Mutating an antibody Fv against a putative zinc-finger protein

The surface this antibody Fv initially covers is largely helical, with leucines and a methionine set among charged side chains. It belongs to a putative zinc-finger domain-containing protein from Pseudomonadota. Nothing here is measured: every structure and every change in binding comes from a model.

Target: MMNCEQATQLLSVGMERKLKLKEQAELKMHLLICSGCRQFAQQVQQLRTIIRATKDSSDKPEEKK

Starting design: VH: QVQLVQSGAEVKKPGASVKVSCKGSGYDFEDDFVHWVRQAPGQRLEWIGEILPRYDFKKYNQKFKGRVTLTVDISASTAYMELSSLRSEDTAVYYCARLIEGFFYGPGDDIWGQGTLVTVSS VL: DVVMTQSPLSLPVTPGEPASISCRSSQSLLESNGLSTLNWYLQKPGQSPQLLIYGISNRASGVPDRFSGSGSGTDFTLKISRVEAEDVGVYYCMQASIFSITFGQGTKVEIK

Predicted structure:
């Protein structure tokens, strides 16, 4: 079972790459019991949404990645 | 190839229990949630609960709390759903599945079992 | 609990024409808890559900580009740019969160 430091690191890593299956499952299990890490995950998701919206508005020619 | 293969159809009387099996192959069975979902005839899909085999971690839809038990046999790569005190309203096709959930955009697509028809009739 | 509401519940279509299905959640999926998403499924007669769209707008493997998803907050849409005969069946939206999973009522798409 991961601790809060591992969970917050993994949430940050998830902005840069897709999480492995085991990482997703263990992170989900931690987030079910830790409200602090849930709040951090919400912040990370909000930032991710802003970054993606900015990229789409700039109309970059890039493929999926 | 990732697969989920379920046990065969069952006919039960009210008040009985049913145990449906779901054998996973082609992936690390321990490391992903197995979800259970049912569909009564003409009705919407309904989530029953989930289990993470490595930790025997379980979460149930509150509607089924007290009547459903999820278990696993890791050595057999098999998950089980047991539903007790059956009623006619429990007549449905029961699915096991691996589902893409939340913002965790991980590898692979949804994988669904073929479904198990459970008929509860007097 | 998060309630998912689809419209229309029945959608007769002519092949080659566009179709659009709406899904509304009782709570914001993107911002209220940050841990939810929305998927779209097609269930053809006699089959298990098959994933079409995950994470609001991402097509699942093998799904044609005539399917697209969009939306945010509480309002989500599945579009089929040109309906084909093989697209008939019942379409479900699904919210998935770490706490629970709920499905919409389904939209039956059929050739008229």
């Amino acid at each position: 079972m991961m601790n809060c430091e591992q969970a917050t690191q993994l949430l940050s890593v998830g902005m840069e790459r897709k999480l492995k299956l085991k990482e997703q499952a263990e992170l989900k299990m931690h987030l079910l019991i830790c409200s602090g890490c849930r709040q951090f995950a919400q912040q990370v998701q909000q930032l991710r949404t802003i970054i993606r919206a900015t990229k789409d508005s700039s109309d970059k020619p890039e493929e999926k990645k | 190839q990732v697969q989920l293969v379920q046990s065969g159809a069952e006919v039960k009387k009210p008040g009985a229990s049913v145990k449906v099996s779901c054998k996973g192959s082609g992936y690390d069975f321990e490391d992903d949630f197995v979800h259970w979902v049912r569909q009564a005839p003409g009705q919407r899909l309904e989530w029953i609960g989930e289990i993470l085999p490595r930790y025997d971690f379980k979460k149930y839809n509150q509607k089924f709390k007290g009547r459903v038990t999820l278990t696993v046999d890791i050595s057999a790569s098999t998950a089980y759903m047991e539903l007790s005190s059956l009623r006619s309203e429990d007549t449905a096709v029961y699915y096991c599945a691996r589902l893409i959930e939340g913002f965790f955009y991980g590898p692979g697509d949804d994988i669904w079992g073929q479904g198990t028809l459970v008929t509860v009739s007097s | 609990d998060v309630v998912m509401t689809q419209s229309p519940l029945s959608l007769p279509v002519t092949p080659g024409e566009p179709a659009s299905i709406s899904c509304r959640s009782s709570q914001s999926l993107l911002e209220s808890n940050g841990l939810s998403t929305l998927n779209w499924y097609l269930q053809k007669p006699g089959q298990s559900p098959q994933l079409l769209i995950y994470g609001i707008s991402n097509r699942a493997s093998g799904v044609p580009d005539r399917f697209s998803g969009s939306g945010s907050g509480t309002d989500f849409t599945l579009k089929i740019s040109r309906v084909e005969a093989e697209d008939v069946g019942v379409y479900y939206c699904m919210q998935a969160s770490i706490f629970s999973i709920t499905f919409g009522q389904g939209t039956k798409v059929e050739i008229k």

Residues are numbered sequentially along each chain, not by an antibody scheme.

1. Heavy-chain G106, in CDR-H3, grazes target L19 and Q24. What does G106V do?

Prediction: Computed binding is essentially unchanged, and the starting design stays. V106 makes a backbone hydrogen bond to target Q24, while heavy-chain Y105 replaces F104 against that glutamine, perhaps an even trade.

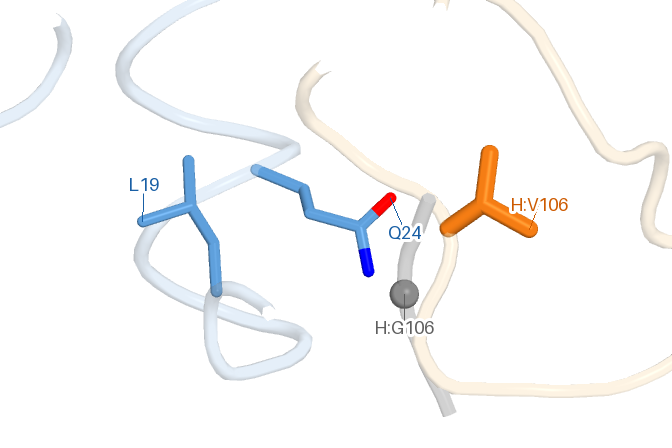
Heavy-chain G106V with target L19 and Q24, showing the old residue in gray, the new in orange and the target's in blue. Throughout, dashed lines are the polar contacts of just the one model drawn; the text goes by what most predictions agree on, which may be fewer bonds.

2. Heavy-chain D31, in CDR-H1, rests against target K22. How does D31T fare?

Prediction: The variant ranks lower and is dropped. The pose shifts, and threonine only brushes target L21, K22 and A25. A negative charge beside the lysine probably helps position the loop.

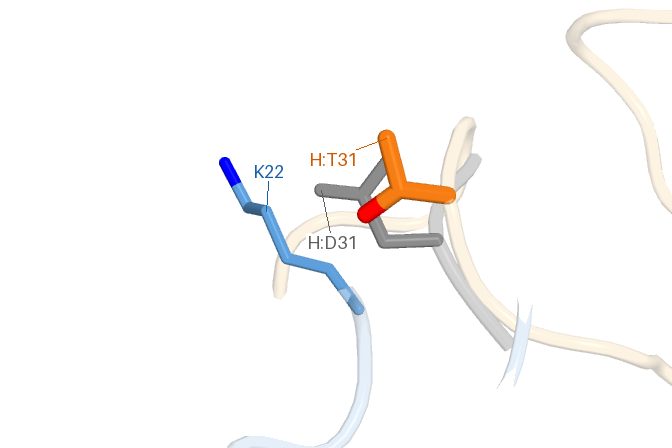
Heavy-chain D31T with target K22.

3. In CDR-H2, heavy-chain E50 forms a salt bridge with target K28, while heavy-chain R54 sits near the like-charged target K22. What follows from E50W+R54Y?

Prediction: Predicted affinity falls, so neither mutation is kept. W50 meets target L32, and Y54 finds no lasting partner. Losing the salt bridge may outweigh any relief from repulsion.

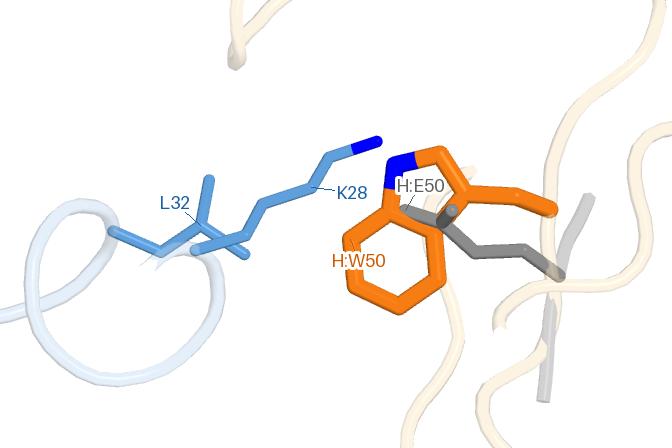
Heavy-chain E50W with target K28 and L32.

4. Heavy-chain R54 still neighbours target K22, and light-chain L35, in CDR-L1, leans on target R38. What about heavy-chain R54M + light-chain L35K?

Prediction: Computed binding goes down, and the pair is discarded. The antibody docks differently, with M54 skimming target G14, Q24 and R48, and K35 holding no steady contact. Lysine near target R38 could introduce fresh repulsion.

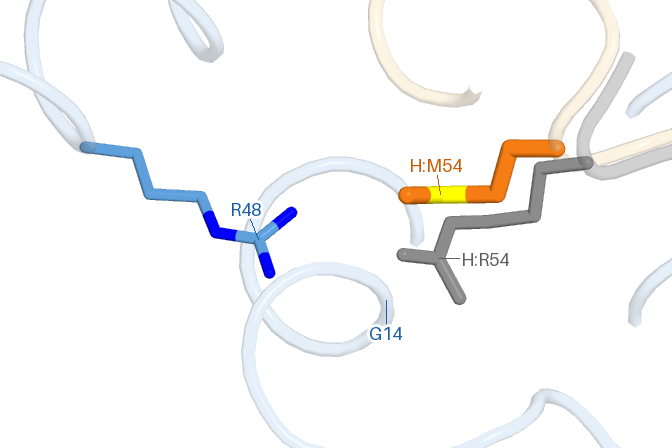
Heavy-chain R54M with target G14 and R48, the old binder overlaid on the new pose.

5. Heavy-chain F33, in CDR-H1, covers target A25 and K28; heavy-chain F57, in CDR-H2, covers target M29 and L32. What happens with F33P+F57P?

Prediction: The variant ranks far lower and is set aside. The model cannot place it reliably. Proline removes both aromatic surfaces and may also distort the backbone.

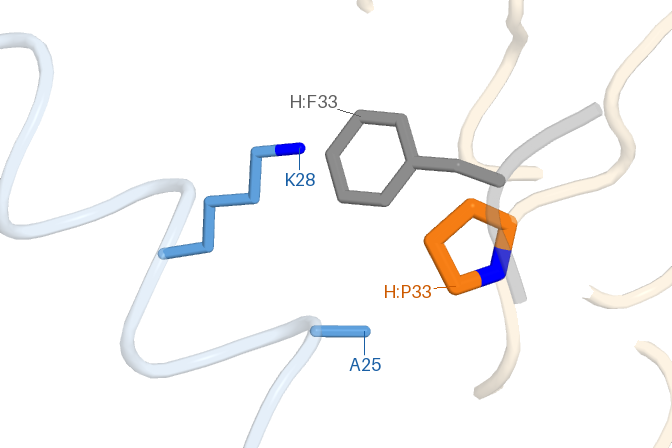
Heavy-chain F33P with target A25 and K28.

6. Heavy-chain Y55, in CDR-H2, lies against target E26 and M29, hydrogen-bonding to the glutamate. Heavy-chain P107, in CDR-H3, just reaches target Q24. Where does Y55W+P107Y land?

Prediction: The modelled interface deteriorates, leaving the starting design in place. In a shifted pose, Y107 hydrogen-bonds to target Q42, W55 has no stable partner, and heavy-chain F104 leaves target Q24 and L27. The new bond apparently cannot repay those losses.

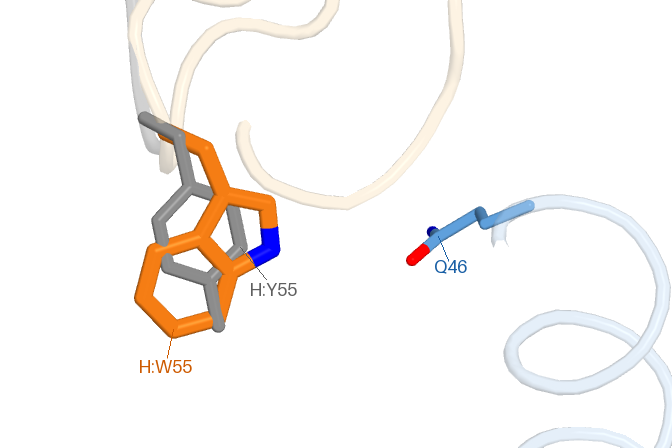
Heavy-chain Y55W with target Q46, the old binder overlaid on the new pose.

7. Heavy-chain D32, in CDR-H1, touches target L21, and heavy-chain Y105, in CDR-H3, touches target R48. What does D32F+Y105E bring?

Prediction: Predicted binding is improved, making this the best design so far. F32 contacts target L21 and K22. E105 forms salt bridges with target R48 and R52 and pairs its backbone with target L19, while heavy-chain D31 gains a salt bridge to target K22. Both mutations plausibly suit their neighbours, a ring beside leucine and an acid beside arginines, but their contributions cannot be separated.

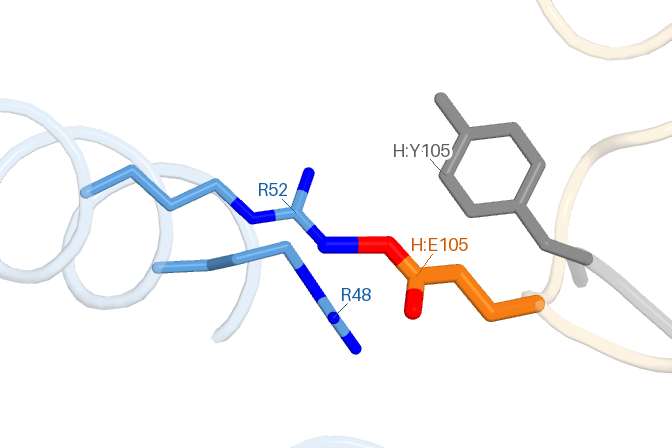
Heavy-chain Y105E with target R48 and R52.

8. In this new background, heavy-chain F57 contacts target M29 and L32, and heavy-chain F104, in CDR-H3, contacts target L19, Q24, L27 and L31. How does F57D+F104Y compare?

Prediction: Predicted affinity falls sharply, and both phenylalanines stay. No dependable pose emerges. Placing a charge and a hydroxyl against mostly nonpolar surfaces is probably costly, though either could dominate.

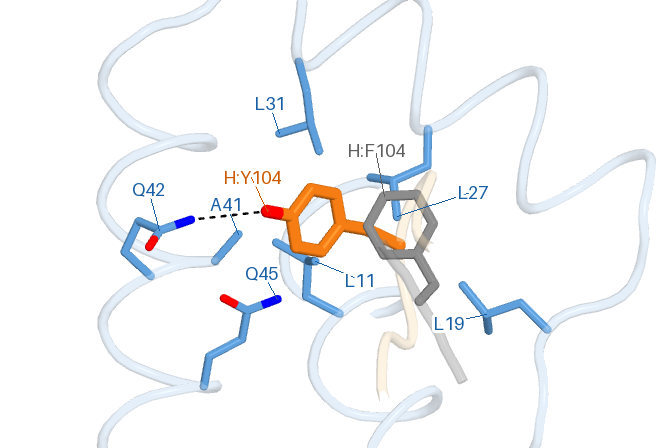
Heavy-chain F104Y with target L11, L19, L27, L31, A41, Q42 and Q45.

9. Heavy-chain L52, in CDR-H2, now rests on target M29. What is the effect of L52F?

Prediction: Computed binding goes up, and the mutation is carried forward. F52 spans target A25 and M29, although heavy-chain F103 loses a backbone hydrogen bond to target Q45. The larger ring likely fills the space beside the small alanine.

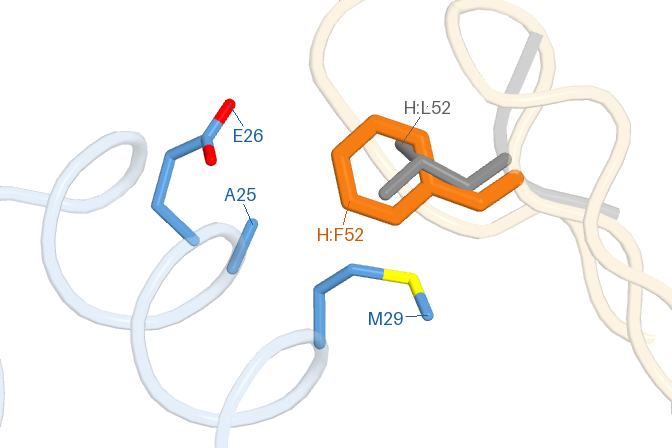
Heavy-chain L52F with target A25, E26 and M29.

10. Heavy-chain F103, in CDR-H3, lies against target K28. What comes of F103L?

Prediction: The variant ranks about level and is not adopted. L103 scarcely reaches target K28, but heavy-chain F104 now contacts it, and heavy-chain I100 meets target L21. These neighbours may compensate.

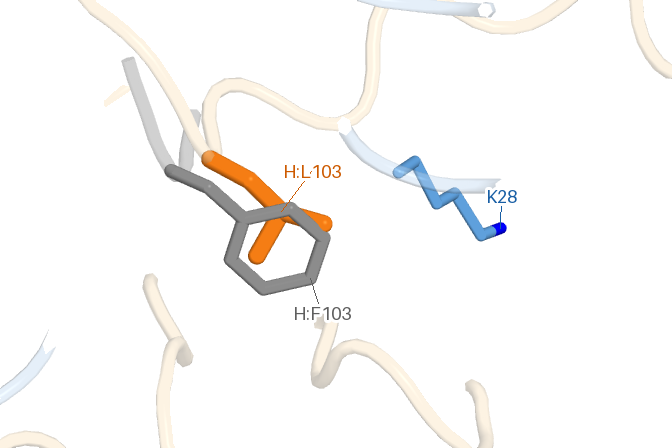
Heavy-chain F103L with target K28.

11. Heavy-chain F33 now spans target K28, M29 and L32. How does the interface respond to F33D?

Prediction: Predicted binding is greatly reduced, so F33 remains. The pose shifts, D33 ends up against target L21, and heavy-chain E105 loses its salt bridge to target R48. Despite the nearby lysine, this site seems to need a broad hydrophobic side chain, consistent with the proline variant.

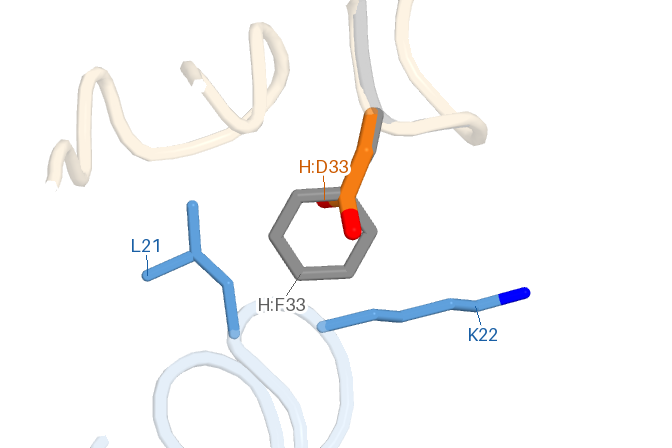
Heavy-chain F33D with target L21 and K22, the old binder overlaid on the new pose.

12. Heavy-chain G106 lightly touches target K18, L19 and Q24, and heavy-chain P107 sits on target L21. What results from G106V+P107E?

Prediction: The modelled interface improves, and both mutations join the best design so far. V106 nestles against target L19, L21 and Q24. E107 contacts target K18 and makes backbone-to-backbone hydrogen bonds with target L19 and L21, while heavy-chain E105 gives up its salt bridge to target R48. Replacing proline frees a backbone NH, which may allow this pairing. G106V alone is neutral in the starting design, but that different background leaves the credit uncertain.

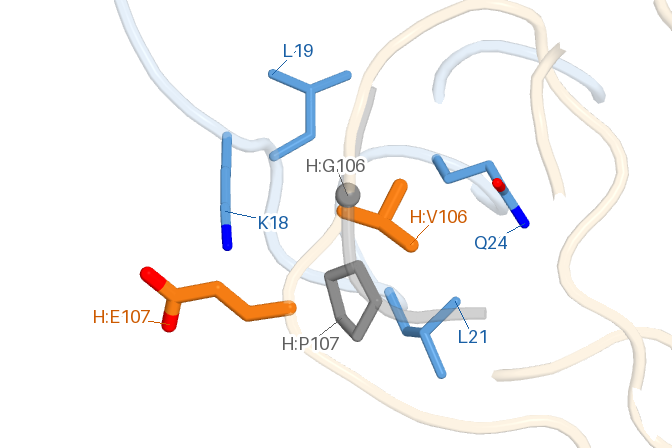
Heavy-chain G106V+P107E with target K18, L19, L21 and Q24.

13. Heavy-chain Y55 now contacts target M1, E26 and M29, hydrogen-bonding to E26 and the M1 backbone. What does Y55H do?

Prediction: Predicted binding is about unchanged, and tyrosine stays. Histidine keeps those neighbours and the bond to target E26, which may suffice. The bond to target M1 disappears, as does the salt bridge between heavy-chain E105 and target R52.

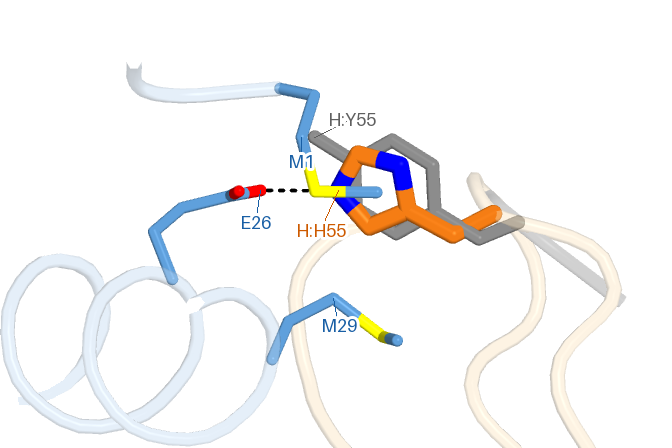
Heavy-chain Y55H with target M1, E26 and M29.

14. Heavy-chain F32 adjoins target L21 and K22, while heavy-chain Y55 engages target M1, E26 and M29. Where does F32W+Y55D rank?

Prediction: It ranks much lower and is discarded. W32 contacts target L21, Q24 and A25, while D55 retains only target M29. Aspartate may be repelled by target E26, and the bulkier tryptophan may disturb CDR-H3, which loses backbone hydrogen bonds to target Q24 and R48.

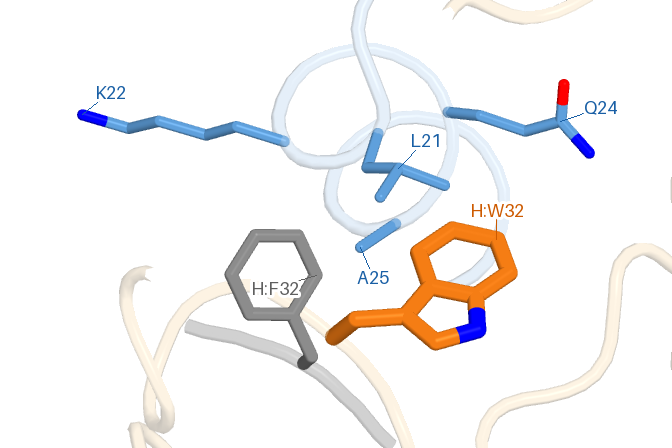
Heavy-chain F32W with target L21, K22, Q24 and A25.

15. In CDR-H3, heavy-chain G102 makes a backbone hydrogen bond to target Q24, and heavy-chain F104 sits among target L11, G14, L19, L27, V44 and R48. What happens with G102V+F104G?

Prediction: Computed binding goes down, and neither mutation is retained. V102 preserves the hydrogen bond, but G104 merely grazes target R48, and heavy-chain F103 loses hold of that arginine. Emptying the hydrophobic pocket is a likely cause, though the mutations are not tested separately.

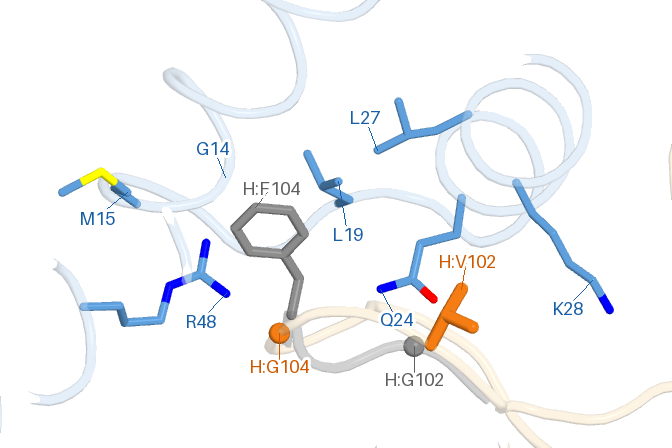
Heavy-chain G102V+F104G with target G14, M15, L19, Q24, L27, K28 and R48.

The overall best is variant 12, carrying heavy-chain D32F+L52F+Y105E+G106V+P107E. It ranks far higher than the start, and its interface is modelled with confidence.

Final design: VH: QVQLVQSGAEVKKPGASVKVSCKGSGYDFEDFFVHWVRQAPGQRLEWIGEIFPRYDFKKYNQKFKGRVTLTVDISASTAYMELSSLRSEDTAVYYCARLIEGFFEVEGDDIWGQGTLVTVSS VL: DVVMTQSPLSLPVTPGEPASISCRSSQSLLESNGLSTLNWYLQKPGQSPQLLIYGISNRASGVPDRFSGSGSGTDFTLKISRVEAEDVGVYYCMQASIFSITFGQGTKVEIK

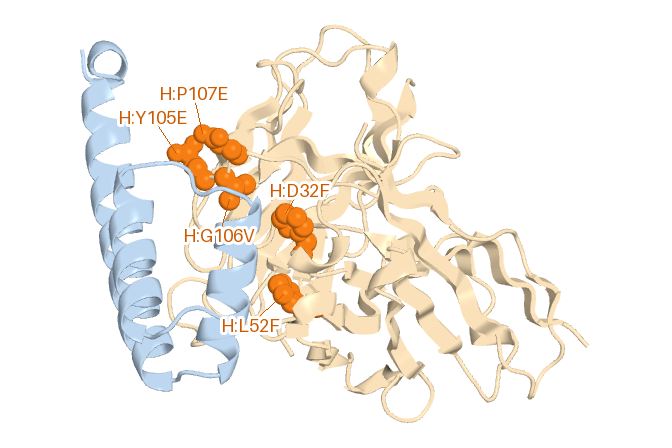
The final complex, with the target pale blue, the binder pale orange and side chains that differ from the start as orange spheres.

What, then, does this target want? The predictions favor aromatic cover over the helical face formed by target A25, K28, M29 and L32, supplied by heavy-chain F33, F52 and F57. Heavy-chain F32 covers target L21, heavy-chain F104 fills the leucine-rich pocket, and light-chain I98 and F99, never varied, contact target L32 and R38.

Around these contacts, the predictions favor acids facing basic residues: heavy-chain D31 at target K22, heavy-chain E50 and E101 at target K28, and heavy-chain E105 near target R52, although that last salt bridge appears dispensable. They also favor heavy-chain V106 and E107 together along the target's K18 to L21 stretch, and a hydrogen-bonding ring, tyrosine or histidine, at heavy-chain position 55. Heavy-chain position 103 tolerates leucine.

The clearest things to avoid are aspartate at heavy-chain position 33 and loss of the acid at heavy-chain position 31. Paired mutations also argue against putting proline or polar groups into the hydrophobic contacts, stripping away heavy-chain F104, sacrificing the heavy-chain E50 salt bridge, or placing an acid beside target E26.